# Side-chain replacements in a minibinder against a phosphatase regulatory subunit-like protein

The target is serine/threonine-protein phosphatase 4 regulatory subunit 1-like, and the sequence used may be a single domain. Its site is a mostly helical surface where hydrophobic side chains lie among polar and charged ones.

Target sequence: MFAYAAIISIEPTVRAELMEQVPHIALFCQENRPSIPYAFSKFLLPIVVRYLADQNNQVRKTSQAALLALLEQELIERFDVETRVCPVLIELTAPDSNDDVKTEAVAVSGMLFFHSGKTRLIGGAH

Starting binder, 63 residues: GREERAERYASLIRRFSRHLRRRRGPISPELVEKMLRLIALIEIGREEDVEEAERILEEIVSQ

Computed backbone of the complex, before any changes:
């Protein structure tokens, strides 16, 4: 059998556009929580987290901006930050990571710490 | 080709987001399923799916 599985991936510009709209979609989910509980954390957050490790620089930058916007607007639960975001950032700061990716991950981790410091809790469940 | 497909999907994403910002009223389970289907199609991003994604968006915006 000589079948090639076509791996169809969305173009980087489309992935970046999706990240640009994430805060708006997250706000909609929060405003409609009784009807669509956990929709953001279940269906959109995994995409945001995955794009933090994207090979494309634009996708990484827009996902970082989306994550920071979610934090600033309190659109992401602390539990999700601790259990789903932080582990990825730790992996991306590893010594064998690409220099640009590592630098970006360190910067994002610093911003996470800043937001947690305002509430005096980093990695804590609330 | 690829650039045109990408722009159609990017336009869909912007239109979807704009609609969500303006929309008021209750959200049916059927509407939720359409929204999730749309996000799934966008993430996969196949050329053959763009027309279906556009149709789903029209259904979403009409509710």
């Amino acid at each position: 059998m000589f079948a090639y599985a076509a791996i169809i991936s969305i173009e980087p510009t489309v992935r970046a556009e999706l990240m640009e709209q994430v805060p708006h979609i997250a706000l909609f989910c929060q405003e409609n929580r009784p009807s669509i509980p956990y929709a953001f954390s279940k269906f959109l957050l995994p995409i945001v987290v995955r794009y933090l490790a994207d090979q494309n620089n634009q996708v990484r930058k827009t996902s970082q901006a989306a994550l920071l916007a979610l934090l600033e607007q309190e659109l992401i639960e602390r539990f999700d930050v601790e259990t789903r975001v932080c582990p990825v950032l730790i992996e991306l700061t590893a010594p064998d990571s690409n220099d640009d990716v590592k630098t970006e991950a360190v910067a994002v981790s610093g911003m996470l710490f800043f937001h947690s410091g305002k509430t005096r809790l980093i990695g804590g469940a609330h | 080709g690829r650039e045109e497909r990408a722009e159609r999907y990017a336009s869909l994403i912007r239109r979807f987001s704009r609609h969500l910002r303006r929309r008021r009223g209750p959200i049916s389970p059927e509407l939720v399923e359409k929204m999730l289907r749309l996000i799934a199609l966008i993430e996969i991003g196949r050329e053959e799916d763009v027309e279906e994604a556009e149709r789903i968006l029209e259904e979403i915006v009409s509710q």

All structures and binding changes here are computed predictions, with nothing measured experimentally.

## Round 1: A to E at position 6

Binder A6, in helix 1, rests against target E11. With glutamate there, the design is predicted to bind more weakly, and the starting sequence remains the current lead.

E6 touches target E11 and V14, while binder A10 loses target E17. Bringing two negative charges together probably costs something in this pose.

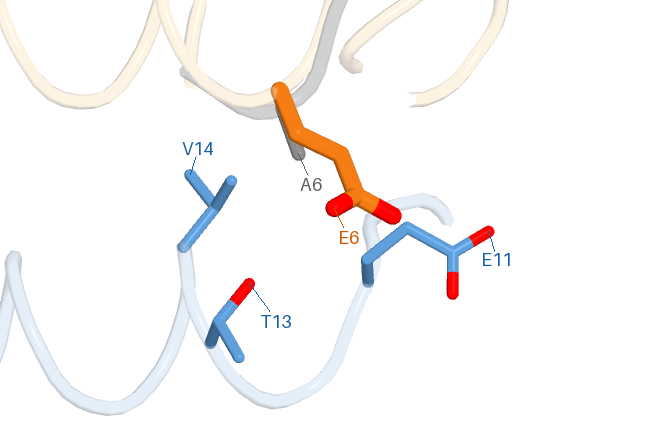
A to E at position 6 near target E11, T13 and V14, with the old side chain gray, the new one orange and target residues blue. Here and below, any dashes link polar atoms that lie close in one sampled model; some don't hold up in repeat predictions, and the text doesn't count them.

## Round 2: S to E at position 11, I to V at 27, E to D at 43

Binder S11 has no lasting contact, and loop residue I27 lies against target F28, N32 and I36. E43, in helix 2, touches target I47, forms a salt bridge with R50 and hydrogen-bonds to Y51. Predicted binding is essentially unchanged, so the set is not kept.

V27 trades target I36 for S35, the shorter D43 retains all three partners, and E11 finds none. Binder I42 gains target L18. Similar chemistry likely preserves the interface.

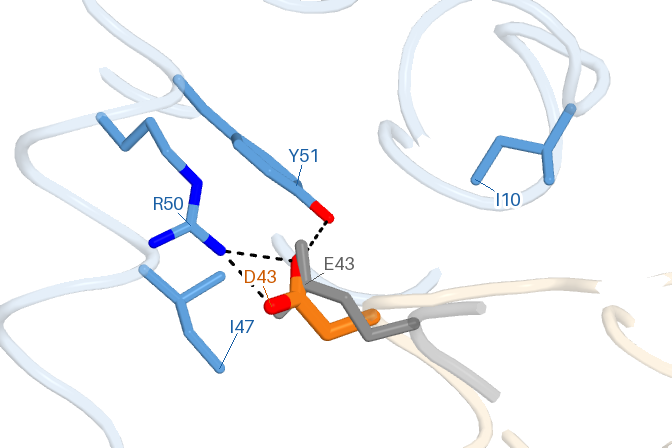
E to D at position 43, with target I47, R50 and Y51.

## Round 3: L to V at position 36

Binder L36, in helix 2, leans on target F43. The valine version is predicted to bind about as tightly, and the current lead stands.

V36 still reaches F43, although binder V32 loses target I36. A smaller hydrophobic group seems sufficient against this ring.

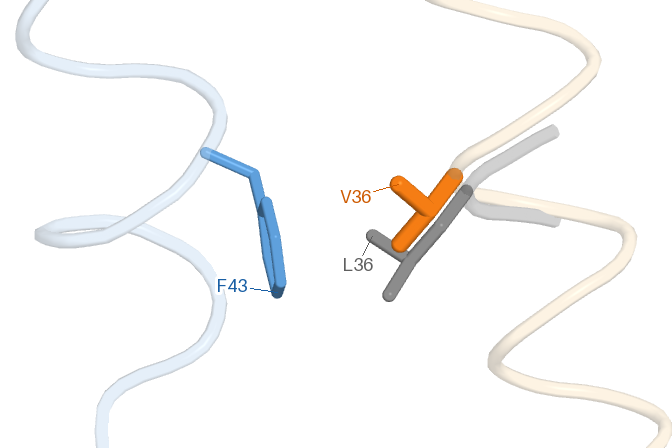
L to V at position 36, beside target F43.

## Round 4: R to K at position 2, L to M at 20, I to E at 39

Binder R2 forms a salt bridge with target E11, L20 contacts target I25 and F28, and I39 grazes target L18, L44 and I47. This variant is predicted to bind far more weakly and is dropped.

It cannot be placed reliably on the target, so its contacts are unknown. A carboxylate at 39 among hydrophobic residues is a plausible cause, since burying charge is costly, but the other replacements may contribute.

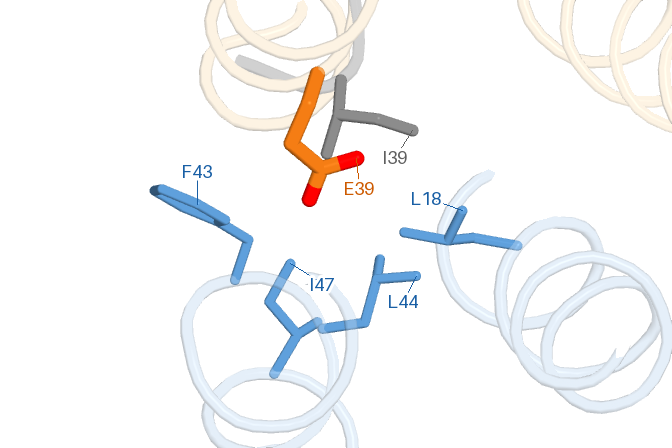
I to E at position 39, laid onto the earlier pose, with target L18, F43, L44 and I47.

## Round 5: I to V at position 27, L to V at 36, E to D at 43

Three binder side chains each lose a carbon: I27 on target F28, N32 and I36; L36 on target F43; and E43 on target I47, R50 and Y51. The combination is predicted to bind more tightly and becomes the current lead.

V27 gives up target I36, V36 holds F43, and D43 adds packing against Y51 to the existing interactions. Binder I42 gains target L18, and binder A10 loses target E17. Each replacement has already appeared in a neutral round, so the benefit may depend on combining them; the contacts do not clearly explain it.

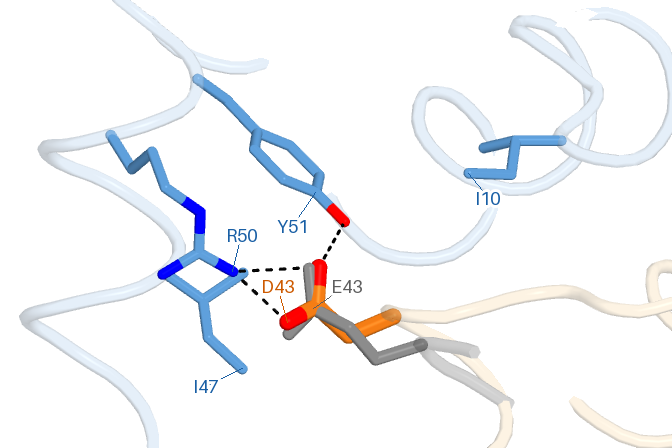
E to D at position 43, among target I10, I47, R50 and Y51.

## Round 6: E to M at position 33

Binder E33 sits in helix 2 without a stable target partner. With methionine, the binder is predicted to bind more tightly, and this replacement is carried forward.

M33 lies against target I36 and F43, probably extending the hydrophobic interface where a charged group is poorly suited. The pose also shifts. Binder Y9 moves from target V14 to I8, I13 exchanges target Q21 for V14, F16 gains target Q21, and R14 draws back from target E17.

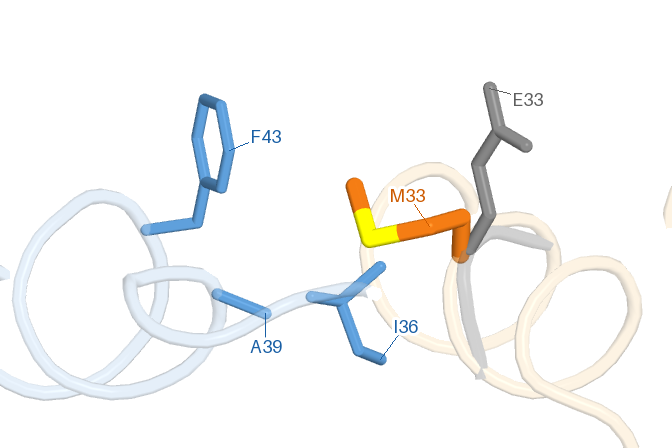
E to M at position 33, with target I36, A39 and F43 and the old binder laid onto the new pose.

## Round 7: A to E at position 6, I to A at 13, S to R at 17

Binder A6 now grazes target I8, I13 contacts target V14, E17 and L18, and S17 hydrogen-bonds to target E17 and Q21. Predicted binding hardly moves, leaving the current lead in place.

A13 makes only faint contact, while R17 forms a salt bridge with target E20. E6 again sits near the charge of target E11, but now hydrogen-bonds to its backbone and touches I10. These gains may offset the repulsion and lost packing.

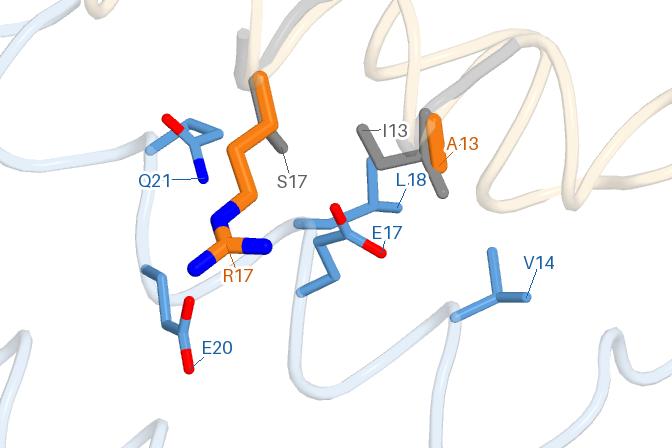
S to R at position 17 and I to A at 13, with target V14, E17, L18, E20 and Q21.

## Round 8: I to T at position 13, R to P at 14, L to S at 20

Along binder helix 1, I13 covers target V14, E17 and L18, R14 brushes E17, and L20 meets target Q21. The result is predicted to bind much more weakly and is discarded.

The pose shifts, none of the new residues holds a contact, and binder S17 loses its hydrogen bond to target E17. Proline may disrupt the helix while the small polar groups remove hydrophobic surface, but these effects cannot be separated.

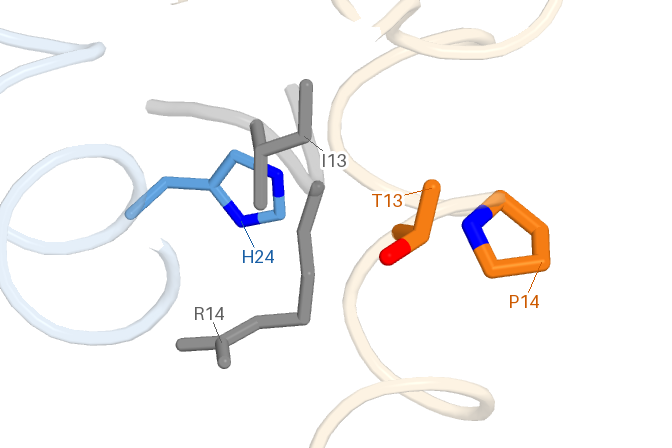
I to T at position 13 and R to P at 14, with target H24 and the old binder laid onto the new pose.

## Round 9: A to V at position 40

Binder A40, in helix 2, has no consistent target contact. Valine leaves predicted binding about level and is not adopted.

V40 only skims target F43 and I47, probably burying too little surface to matter.

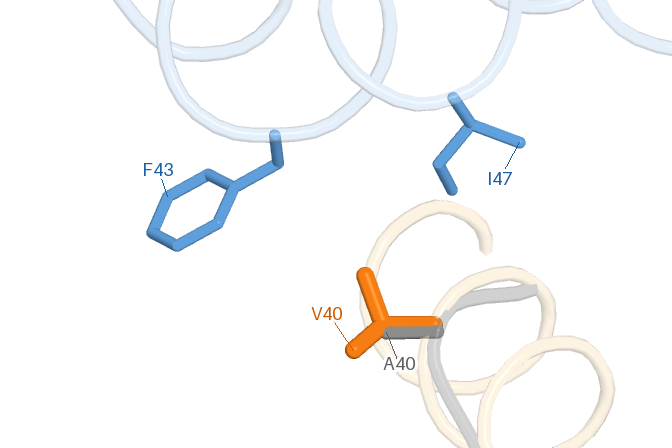
A to V at position 40, near target F43 and I47.

## Round 10: S to R at position 17

The hydroxyl-bearing binder S17 hydrogen-bonds to target E17 and Q21. With arginine alone, the design is predicted to bind about as tightly, so serine stays.

R17 lies along both residues and forms a salt bridge with E17, while binder I13 loses target V14. One polar arrangement appears to substitute for another.

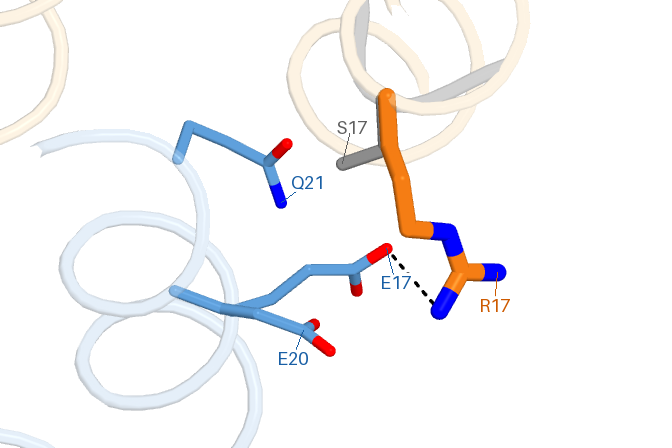
S to R at position 17, with target E17, E20 and Q21.

## Round 11: V to T at position 32

Binder V32, in helix 2, nestles against target F28, C29 and I36. No real change in binding is predicted, and valine remains.

The similarly shaped T32 keeps those contacts and hydrogen-bonds to target N32. That bond may just repay the cost of taking a hydroxyl out of water.

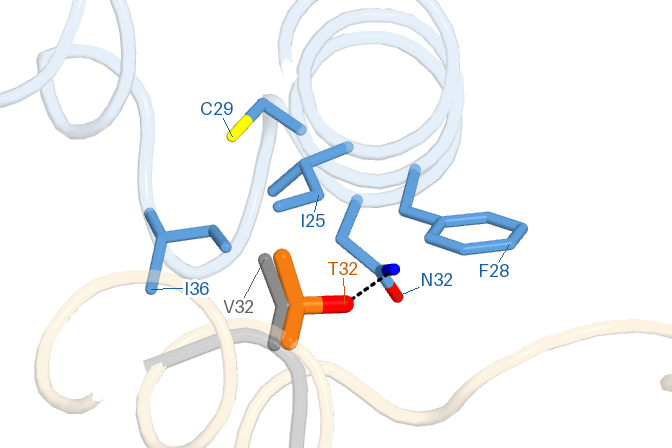
V to T at position 32, with target F28, C29, N32 and I36.

## Round 12: E to R at position 7

Binder E7, in helix 1, has no regular target partner. Reversing its charge makes little difference to predicted binding, and the current lead holds.

R7 also finds no partner, which likely explains the indifference.

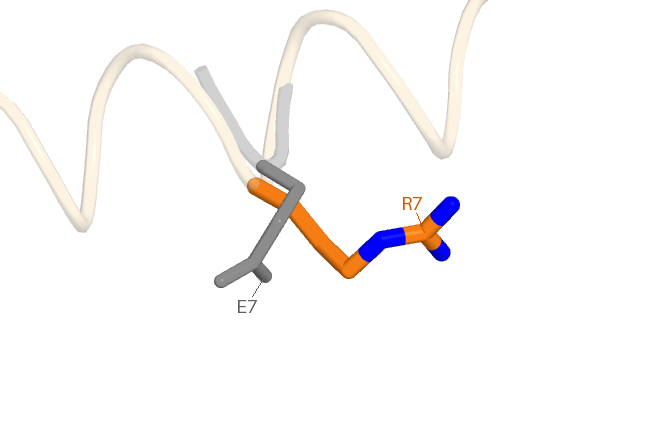
E to R at position 7, with no target residue close enough to draw.

## Round 13: R to L at position 5, R to E at 46, E to A at 47

Binder R5 grazes target I8, and loop residue R46 skims target A6, I7 and I8. E47, in helix 3, touches target A6 and I8 and shares a backbone hydrogen bond with A6. The variant is predicted to bind much as before and is set aside.

All three positions lose contact, as does the backbone of binder G45 with target I8. Binder R2 picks up I8. The lost contacts with this target loop seem to contribute little.

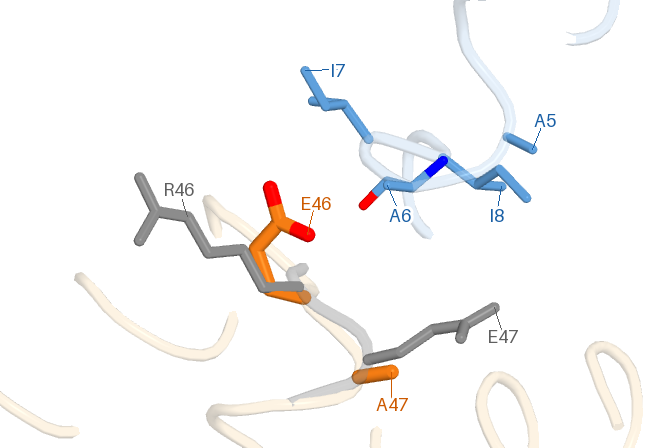
E to A at position 47 and R to E at 46, with target A5, A6, I7 and I8.

## Round 14: I to Y at position 13, F to I at 16, I to Y at 42

Binder I13 contacts target V14, E17 and L18, F16 covers target Q21 and I25, and I42 meets L18 from helix 2. Far weaker binding is predicted, and none of the replacements is kept.

Y13 retains target V14 and L18, Y42 reaches target I10 and V14, and I16 loses contact. Binder S17 also lets go of target E17. Two tyrosines may crowd the area around L18 while the missing ring at 16 leaves a gap, though no single cause is isolated.

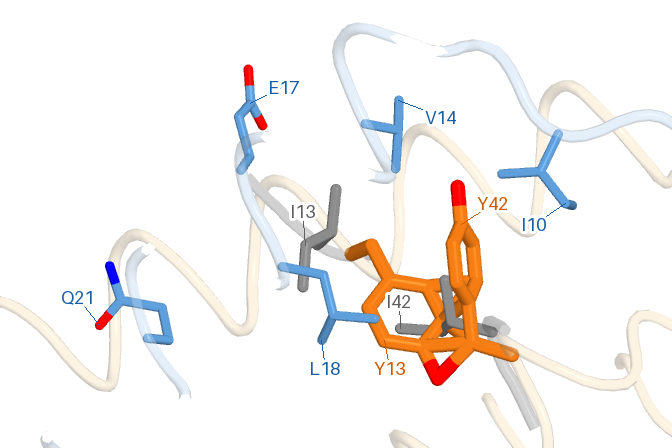
I to Y at positions 13 and 42, with target I10, V14, E17 and L18.

## Round 15: R to L at position 5

Binder R5, early in helix 1, makes only glancing contact with target I8. The leucine variant is predicted to bind no more or less tightly, so arginine stays.

L5 has no stable partner, binder Y9 and E47 lose target I8, and E47 loses its hydrogen bond to target A6. Again, these loop contacts look dispensable.

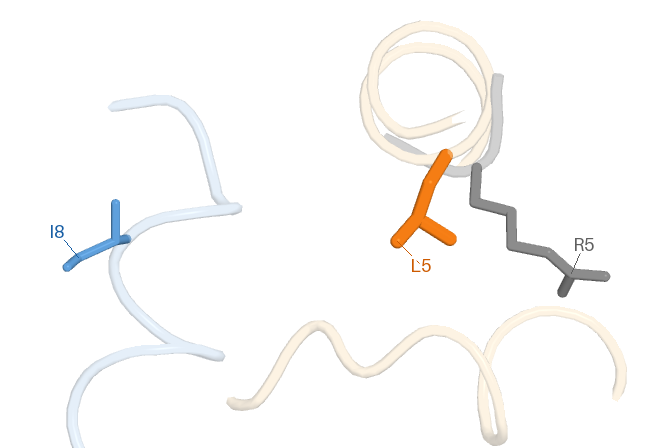
R to L at position 5, near target I8.

## Round 16: R to V at position 5, I to L at 13, F to Y at 16

Binder R5 brushes target I8, I13 sits on target V14, E17 and L18, and F16 on target Q21 and I25. Together the replacements give a design predicted to bind more weakly, which is dropped.

V5 makes no contact, L13 keeps all three partners, and Y16 holds I25 but loses Q21. Since position 5 tolerates leucine, the altered branching at 13 or added hydroxyl at 16 is the likelier cause.

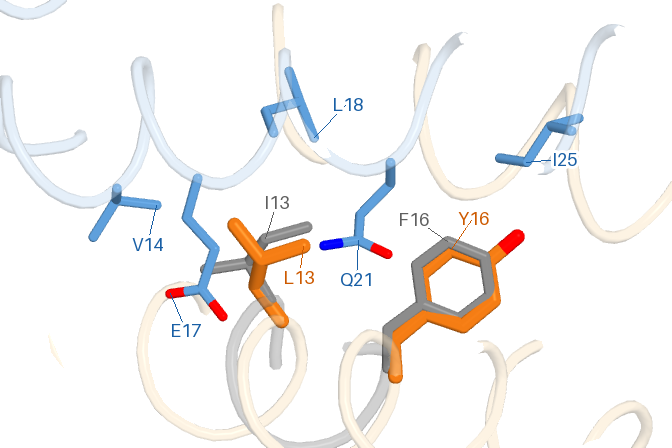
I to L at position 13 and F to Y at 16, with target V14, E17, L18, Q21 and I25.

## Round 17: R to K at position 2, P to S at 29, I to L at 44

Binder R2 grazes target A5 and I8, and I44 grazes target I7. P29, in helix 2, rests on target N32, S35 and I36. Predicted binding stays about the same, and the current lead is retained.

S29 loses target S35 but gains a backbone hydrogen bond to N32, perhaps an even trade. K2 and L44 remain peripheral.

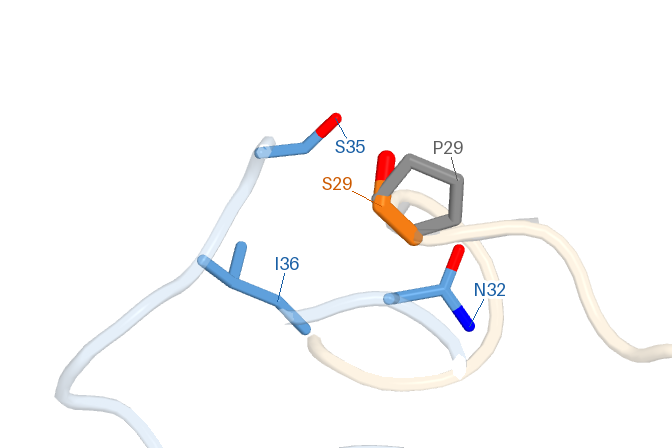
P to S at position 29, with target N32, S35 and I36.

## The resulting design

The best design is the round 6 lead, predicted to bind more tightly than the start. It carries I to V at position 27, E to M at 33, L to V at 36 and E to D at 43.

Final sequence: GREERAERYASLIRRFSRHLRRRRGPVSPELVMKMVRLIALIDIGREEDVEEAERILEEIVSQ

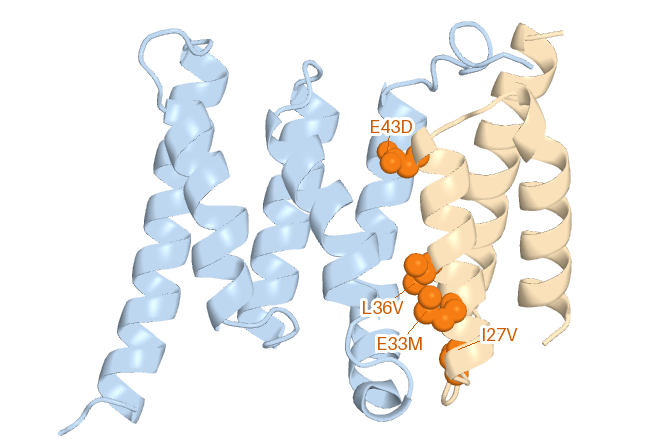
The final complex, with the target pale blue, the binder pale orange and side chains that differ from the start as orange spheres.

## What this target wants

The predictions favor a continuous hydrophobic face along binder helix 2 and the preceding loop. V27, V32 and M35 meet target F28, M33 and V36 meet target F43, and I39 and I42 meet target L18. Methionine at 33 is the only individually demonstrated predicted gain; the shorter residues at 27, 36 and 43 help as a set. An acid at 43 pairs with target R50 and Y51.

On binder helix 1, the predictions favor keeping I13, F16 and L20 against the target stretch from V14 to I25, with serine or arginine at 17. Binder positions 5, 7, 46 and 47 appear tolerant.

A lone acidic replacement at 6, near target E11, is disfavored. Judging from combined replacements, so are charge at 39, proline with small polar residues along helix 1, and tyrosines at 13, 16 or 42.